Side-chain replacements in a minibinder against a TIR domain-containing protein from Anaerolineae

Target sequence: MRVFVSYATRDNPVAERICQQLSAAGIRCWLDNFEVLPEADWLKEAATAVRESSHGLFLLSPAAIKSPSAMKEYRDMLALEKPTYVAMIEPVEPDDLPYDLRTAHTFDLVKDFEGGLNRLKAALQDNQGAVKVDEEPANRDITITLQANLTDLDTNKLVELIARLVDVGIKDIKVVNVSTR

Starting binder, 66 residues: SMEEFERRLYEEFRRLDRVLERLPDVYIDIDVDPEDITSEEDQEEYLDTLEELEEHLREIAERQAQ

The two are predicted to dock like this:
Amino acid sequence: MRVFVSYATRDNPVAERICQQLSAAGIRCWLDNFEVLPEADWLKEAATAVRESSHGLFLLSPAAIKSPSAMKEYRDMLALEKPTYVAMIEPVEPDDLPYDLRTAHTFDLVKDFEGGLNRLKAALQDNQGAVKVDEEPANRDITITLQANLTDLDTNKLVELIARLVDVGIKDIKVVNVSTR
Amino acid sequence: SMEEFERRLYEEFRRLDRVLERLPDVYIDIDVDPEDITSEEDQEEYLDTLEELEEHLREIAERQAQ
């Protein structure tokens, strides 16, 4: 068993702590980031590691849902039909969750880290409690949350670029969210 | 190849991660299945567009750092 762990870069200390305890239970981890290889080799190794891992683990946090690469890794593990698990390491507002995380069973490591981690270990070893993938509408959302101090030109350019991404490869247009901070 | 496209897609998303860390109020969620983009021409246009997106975000971040 080898678990590919996807997380936002700023959450690395928590990811390392989790992986140390999984390793103590005989569960090998591959951490998705810089600690293993130089950056150029990292990109080649990450794609291989996702494909070669037997299980996926996504560390849910506000930073993780804002990371295009962490979210892509989560979705790739689901698309490859790997048993994939979600562990919440920092509270996230339910309304901020993408659809494919909103419906996912989540192991809570915020309130009781050790208890949540023990349940996660048991679930990984029993292949129970993995994310159940909804076949519809899994991969067609594009969301832009824009800050209030962007110019109209910057906003229009972002919308144009997103529309081009949709036009080339994503047929379903979803919600463009604008939020003010 | 599809494998090459997926690798380059990862590279562009990692570039986006870096610039978006400098723009905490910008949230972009791109949910793409690489297998939906089958022609090499469309794959190249998709990657080029992601690169333009990263460049534009980088310009915004640099202006805000002034």

The site spanned two regions of the target. The binder's first helix lay against target W42, L43 and the stretch from S67 to E73. A short binder strand paired with the target strand at T143 and T145, and the binder's second helix covered target L158, L161, L165 and V168. The structures and binding outcomes described here all came from computational prediction, and none was measured.

Step 1. R7T/D36N was predicted to strengthen binding and became the best design so far. In the binder's first helix, R7 had made no consistent contact, while T7 just grazed target K44. In the binder's loop, D36 had formed a salt bridge with target R140, which the neutral N36 exchanged for a faint contact with G169. Binder V26 also began to pack against target L146. The salt bridge was evidently dispensable in this pairing, but neither replacement was tried alone, so the gain could not be assigned to either.

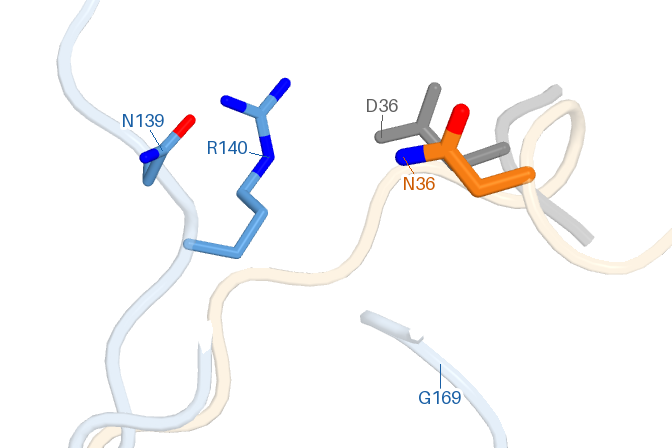
D36N near target N139, R140 and G169, with the old side chain in gray, the new one in orange and target residues in blue. Each close-up shows one of several predicted models, with close polar atoms joined by dashes; a bond that most other predictions lack is treated as absent in the text.

Step 2. D29N decreased predicted affinity and was dropped. Binder D29, just past the strand, had made a salt bridge with target R75 and a backbone hydrogen bond with T143. Asparagine kept the backbone bond and still hydrogen-bonded to R75, as the backbone of binder I30 now did too. Since the two side chains are almost the same size, the likely cause was the missing negative charge, for which neutral hydrogen bonds seemed a poor substitute.

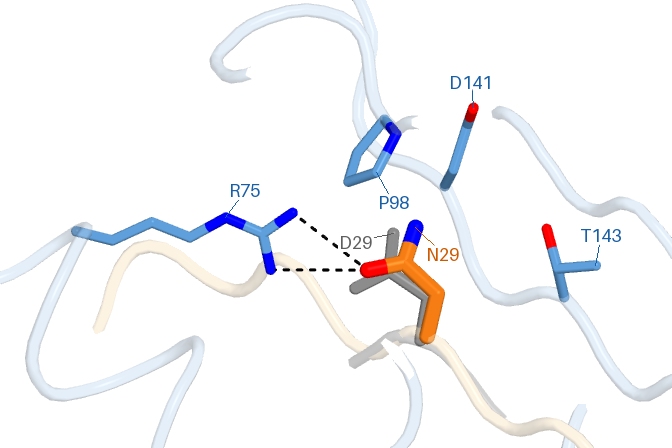
D29N with target R75, P98, D141 and T143.

Step 3. D42A was predicted to be neutral, and the design from step 1 stayed in place. Binder D42, in the second helix, had rested against target V168, which the shorter alanine hardly reached. A carboxylate has little to offer a valine, so this contact was probably worth little.

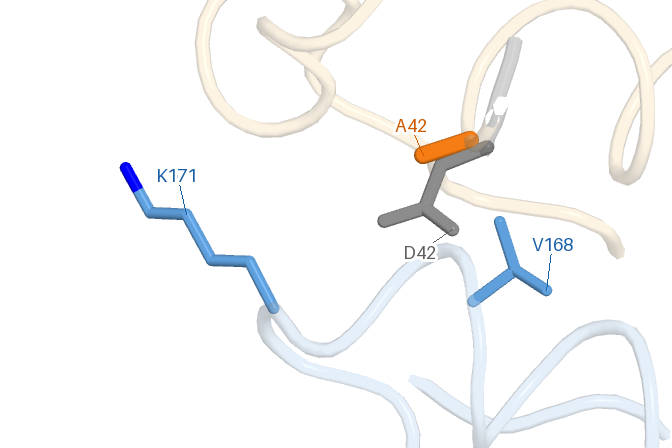
D42A beside target V168 and K171.

Step 4. Y10A/R14N was inferior by the score and was not kept. In the binder's first helix, Y10 had packed against target L43, A46 and E73 and hydrogen-bonded to E73. Binder R14 had formed a salt bridge with target D32 while lying along F34, W42 and L43. Afterwards A10 only brushed L43, and N14 only brushed F34, E39 and S69. Both original side chains combined a broad packing surface with a polar tip, which suits a patch of mixed hydrophobic and acidic residues. Losing that reach plausibly explained the result, though each position's share was unknown.

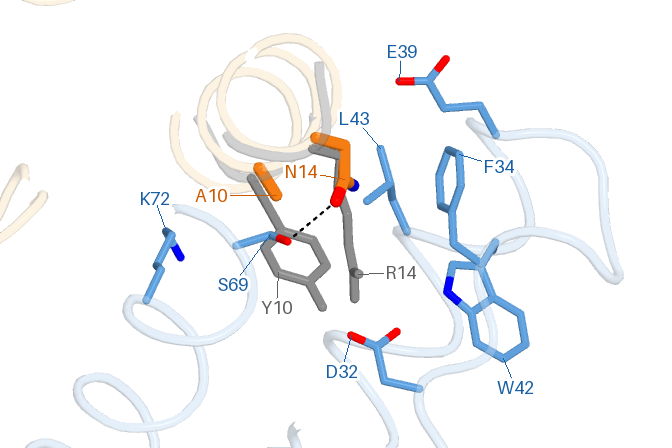
Y10A/R14N among target D32, F34, E39, W42, L43, S69 and K72.

Step 5. Y10R/L20E was predicted to weaken binding, so it too was set aside. Binder R10 formed salt bridges with target E73 and D76 and packed against A47, but gave up the tyrosine's contacts with L43 and A46. Binder E20 still lay against target P68, now bringing a charge to a nonpolar ring that leucine had covered. In the strand, binder V26 lost its packing with target L146, and Y27 with T143. The new salt bridges apparently did not make up for the losses, but either replacement could have been responsible.

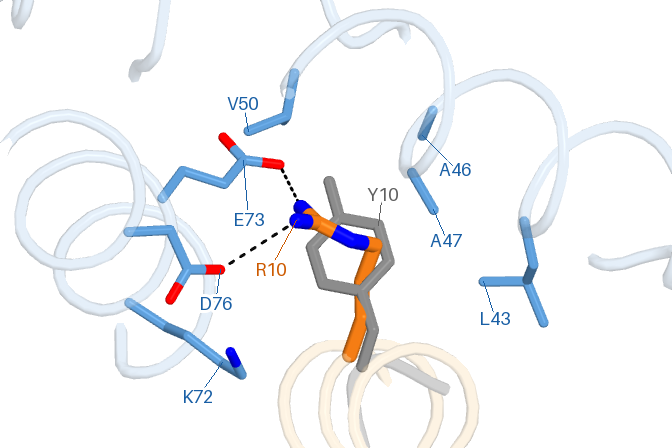
Y10R with target L43, A46, A47, V50, K72, E73 and D76.

Step 6. L50Q caused a large decrease in predicted affinity and was discarded. Binder L50, in the second helix, had packed against target L165. The variant could not be placed reliably on the target, so there were no new contacts to interpret. A reasonable inference was that a polar amide fitted badly in this hydrophobic seam, and it may also have disturbed the binder's own core.

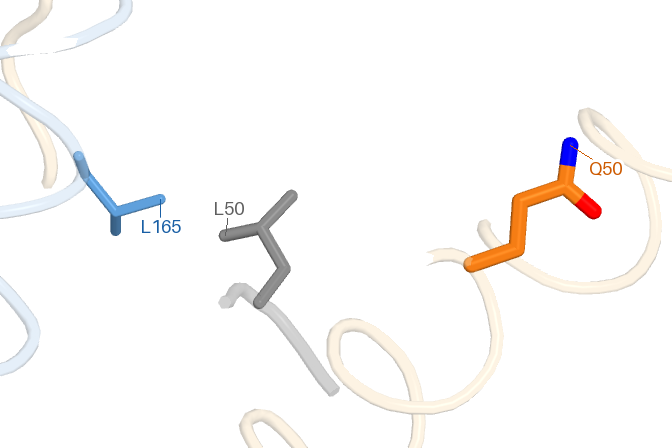
L50Q near target L165, with the variant superimposed on the earlier design's pose.

Step 7. Y46I was predicted to be deleterious and was not carried forward. One helical turn from L50, binder Y46 had spread across target L165, V168 and G169, whereas isoleucine reached only V168. Binder E45 gained a salt bridge with target R164 and H56 a hydrogen bond to the D154 backbone, while Y27 lost its packing with T143. Hydrophobicity alone seemed insufficient here, perhaps because a broad ring can cover the flat surface beside a glycine and a short, branched side chain cannot.

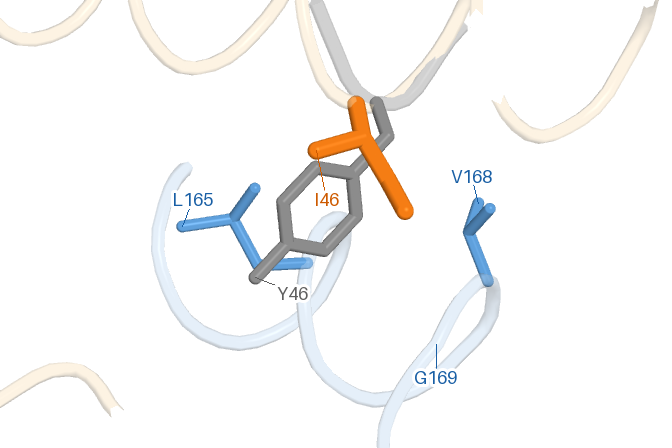
Y46I against target L165, V168 and G169.

Step 8. D17T was predicted to weaken binding sharply, leaving the step 1 design as the best so far. From the first helix, binder D17 had hydrogen-bonded to target S67 and S69 and to the backbone of S69. A carboxylate is well suited to accepting bonds from serine hydroxyls and backbone amides at once. The threonine variant yielded no trustworthy bound arrangement. Presumably its shorter, uncharged side chain could not sustain that network.

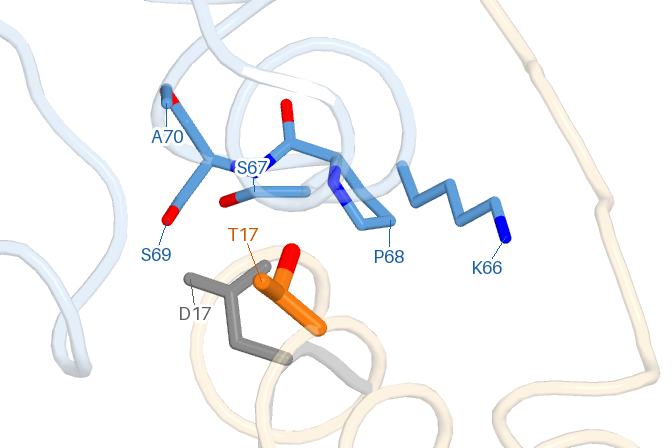
D17T by target K66, S67, P68, S69 and A70, with the variant overlaid on the earlier design's pose.

Step 9. I60L left predicted affinity about unchanged and was not adopted. Near the end of the second helix, binder I60 had packed against target L150 and D154, while leucine only skimmed D154. Binder Y27 also lost its packing with target T143. The position appeared tolerant of a looser fit.

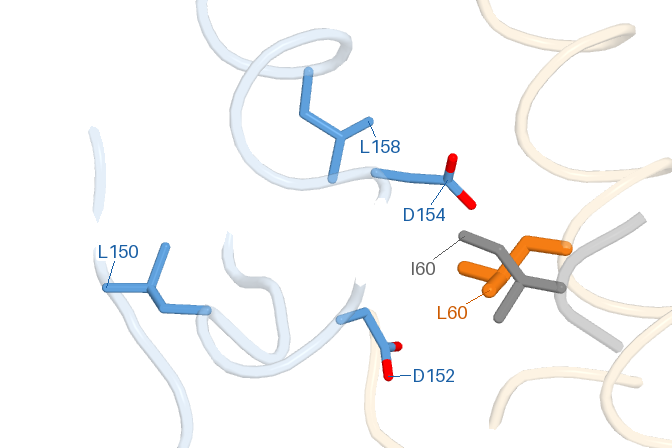
I60L with target L150, D152, D154 and L158.

Step 10. L20F increased predicted affinity, and the variant became the best design so far. Both side chains packed against target P68, but aromatic rings stack well on proline, which may have favored phenylalanine. Other contacts shifted too: binder I28 gained packing with target I162 and Q64 a hydrogen bond to Q147, while V26 lost its packing with L146 and Y27 with T145. The gain belonged to this single replacement, although it could have arisen locally or through that rearrangement.

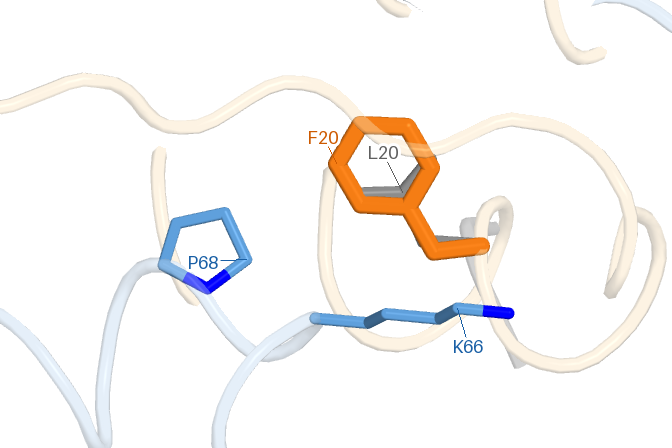
L20F next to target K66 and P68.

Step 11. L16V/Y27Q was far inferior by the score and was rejected. In the first helix, binder V16 packed against target P68, which L16 had only grazed. In the strand, binder Q27 kept the tyrosine's packing with target K66 and its backbone bond with T145, and added a hydrogen bond to the D96 backbone. Binder E52 gained a salt bridge with target K157, and H56 traded packing against D154 for a hydrogen bond. These contacts did not explain so large a drop. Valine's poor helix propensity or the loss of the aromatic ring might have mattered, but the two were not separated.

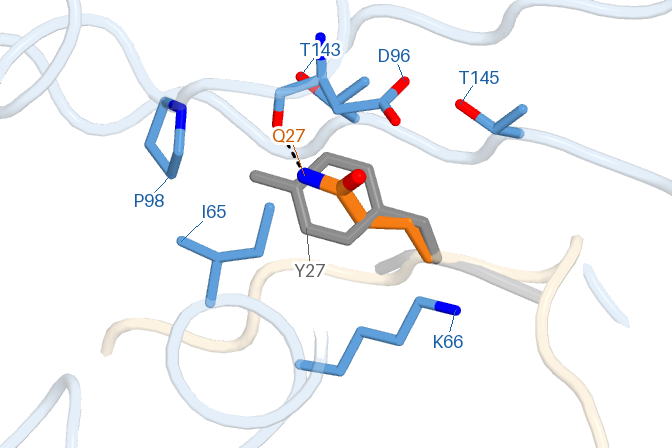
Y27Q among target I65, K66, D96, P98, T143 and T145.

Step 12. D25Y was predicted to be deleterious, so the step 10 design was retained. In the loop leading into the binder's strand, both aspartate and tyrosine packed against target Q147, and the bigger ring found no further partner. Binder Y10 picked up packing with target W42. Nothing in these contacts accounted for the loss, though aspartate may have suited the turn better.

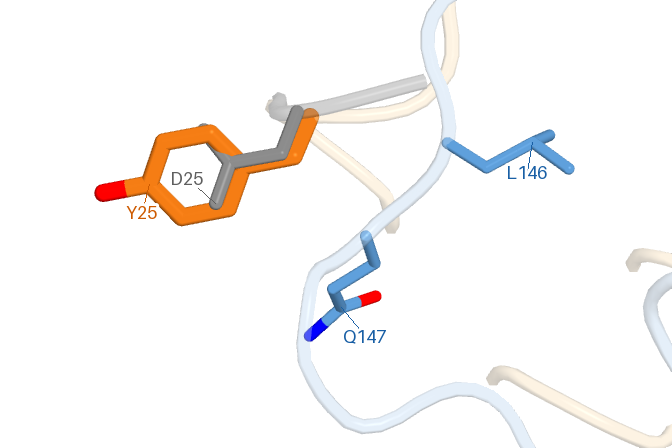
D25Y beside target L146 and Q147.

Step 13. I60M was predicted to be neutral and was not taken up. Methionine kept binder I60's packing with target L150 and D154 and extended it to L158. Elsewhere, binder Y10 gained packing with target W42, and D25 and H56 gained hydrogen bonds to Q147 and D154, respectively. With leucine making less contact and methionine more, both to little effect, position 60 seemed indifferent among these hydrophobic side chains.

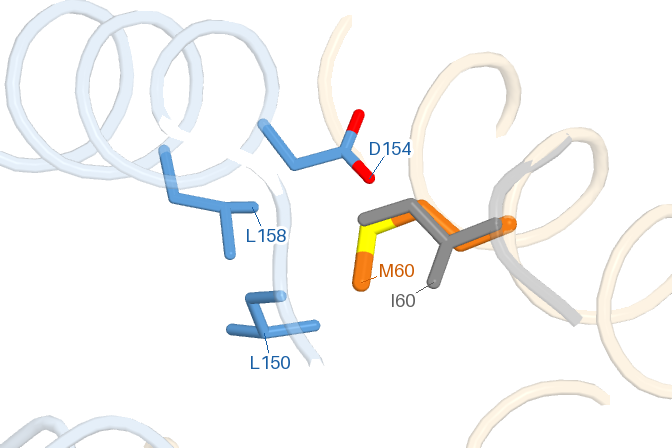
I60M against target L150, D154 and L158.

Step 14. V26I was predicted to be beneficial and became the best design so far. In the binder's strand, V26 had lightly touched target T145 and Q147. Isoleucine extended those light contacts to K66, L146 and L150. Binder D29 also gained packing with target I142, Y10 packing with W42, and D31 a hydrogen bond to Y99. Isoleucine keeps the beta branching that favors strands while adding a carbon, so it may have filled spare room and settled the strand against the target.

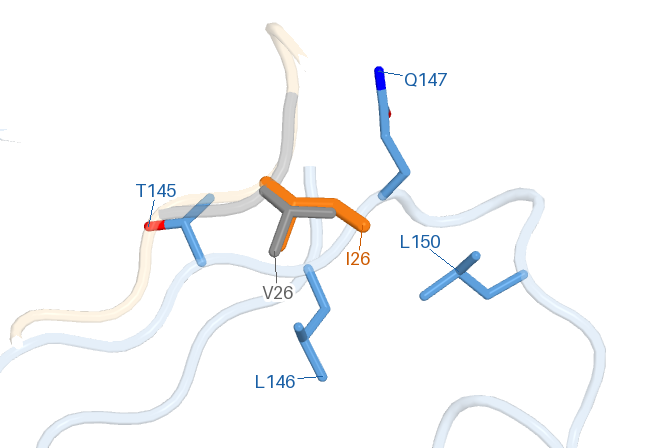
V26I with target T145, L146, Q147 and L150.

Step 15. E6D made no appreciable difference to predicted affinity and was left out. Early in the first helix, binder E6 had only grazed target K72. Aspartate formed a salt bridge with K72 but also sat near the like-charged D76. Binder R18 gained a salt bridge with target E39 and Y10 packed more widely, while Y27, I28 and D29 lost packing along the target strand. These gains and losses may have cancelled out.

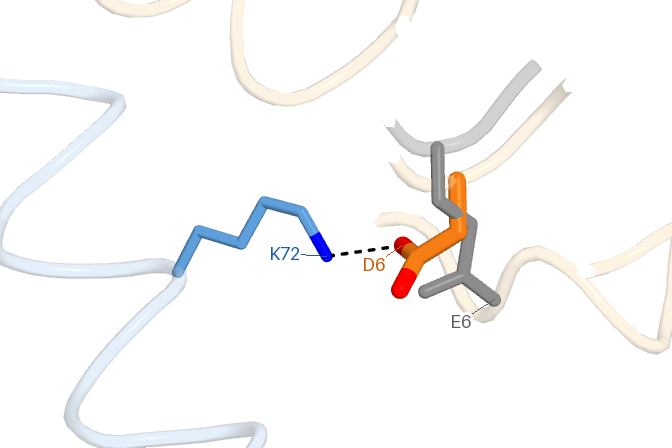
E6D near target K72.

The best design overall came from step 14 and carried R7T/L20F/V26I/D36N. Its predicted binding was far stronger than that of the starting binder, and its interface was modelled with confidence.

Final sequence: SMEEFETRLYEEFRRLDRVFERLPDIYIDIDVDPENITSEEDQEEYLDTLEELEEHLREIAERQAQ

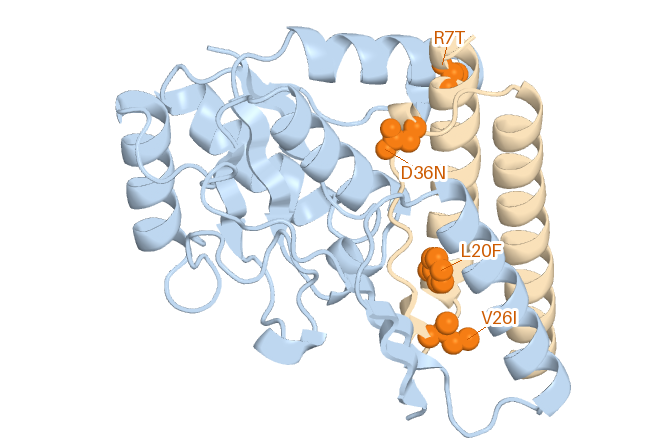
The whole final complex, with the target in pale blue, the binder in pale orange and the side chains that differ from the start as orange spheres.

Against this target, the predictions favored a binder that held both helical patches and paired with the strand between them. The first helix wanted aspartate at 17 for target S67 and S69, and phenylalanine over leucine at 20 for P68. Binder Y10 and R14 were best left in place, although they were changed only in combinations. Along the strand, the predictions favored isoleucine at 26 and a negative charge at 29 facing target R75. The second helix wanted a broad aromatic at 46 and a hydrophobic leucine at 50 over target L165. Binder positions 6, 42 and 60 tolerated the replacements tried.

The changes most disfavored were threonine at 17, a polar side chain at 50 and the L16V/Y27Q pair, with plain penalties also for neutralizing D29, shrinking Y46 or putting tyrosine at 25. New salt bridges and extra contacts did not by themselves signal higher predicted affinity, whereas both successful single replacements modestly enlarged a hydrophobic side chain already facing the target.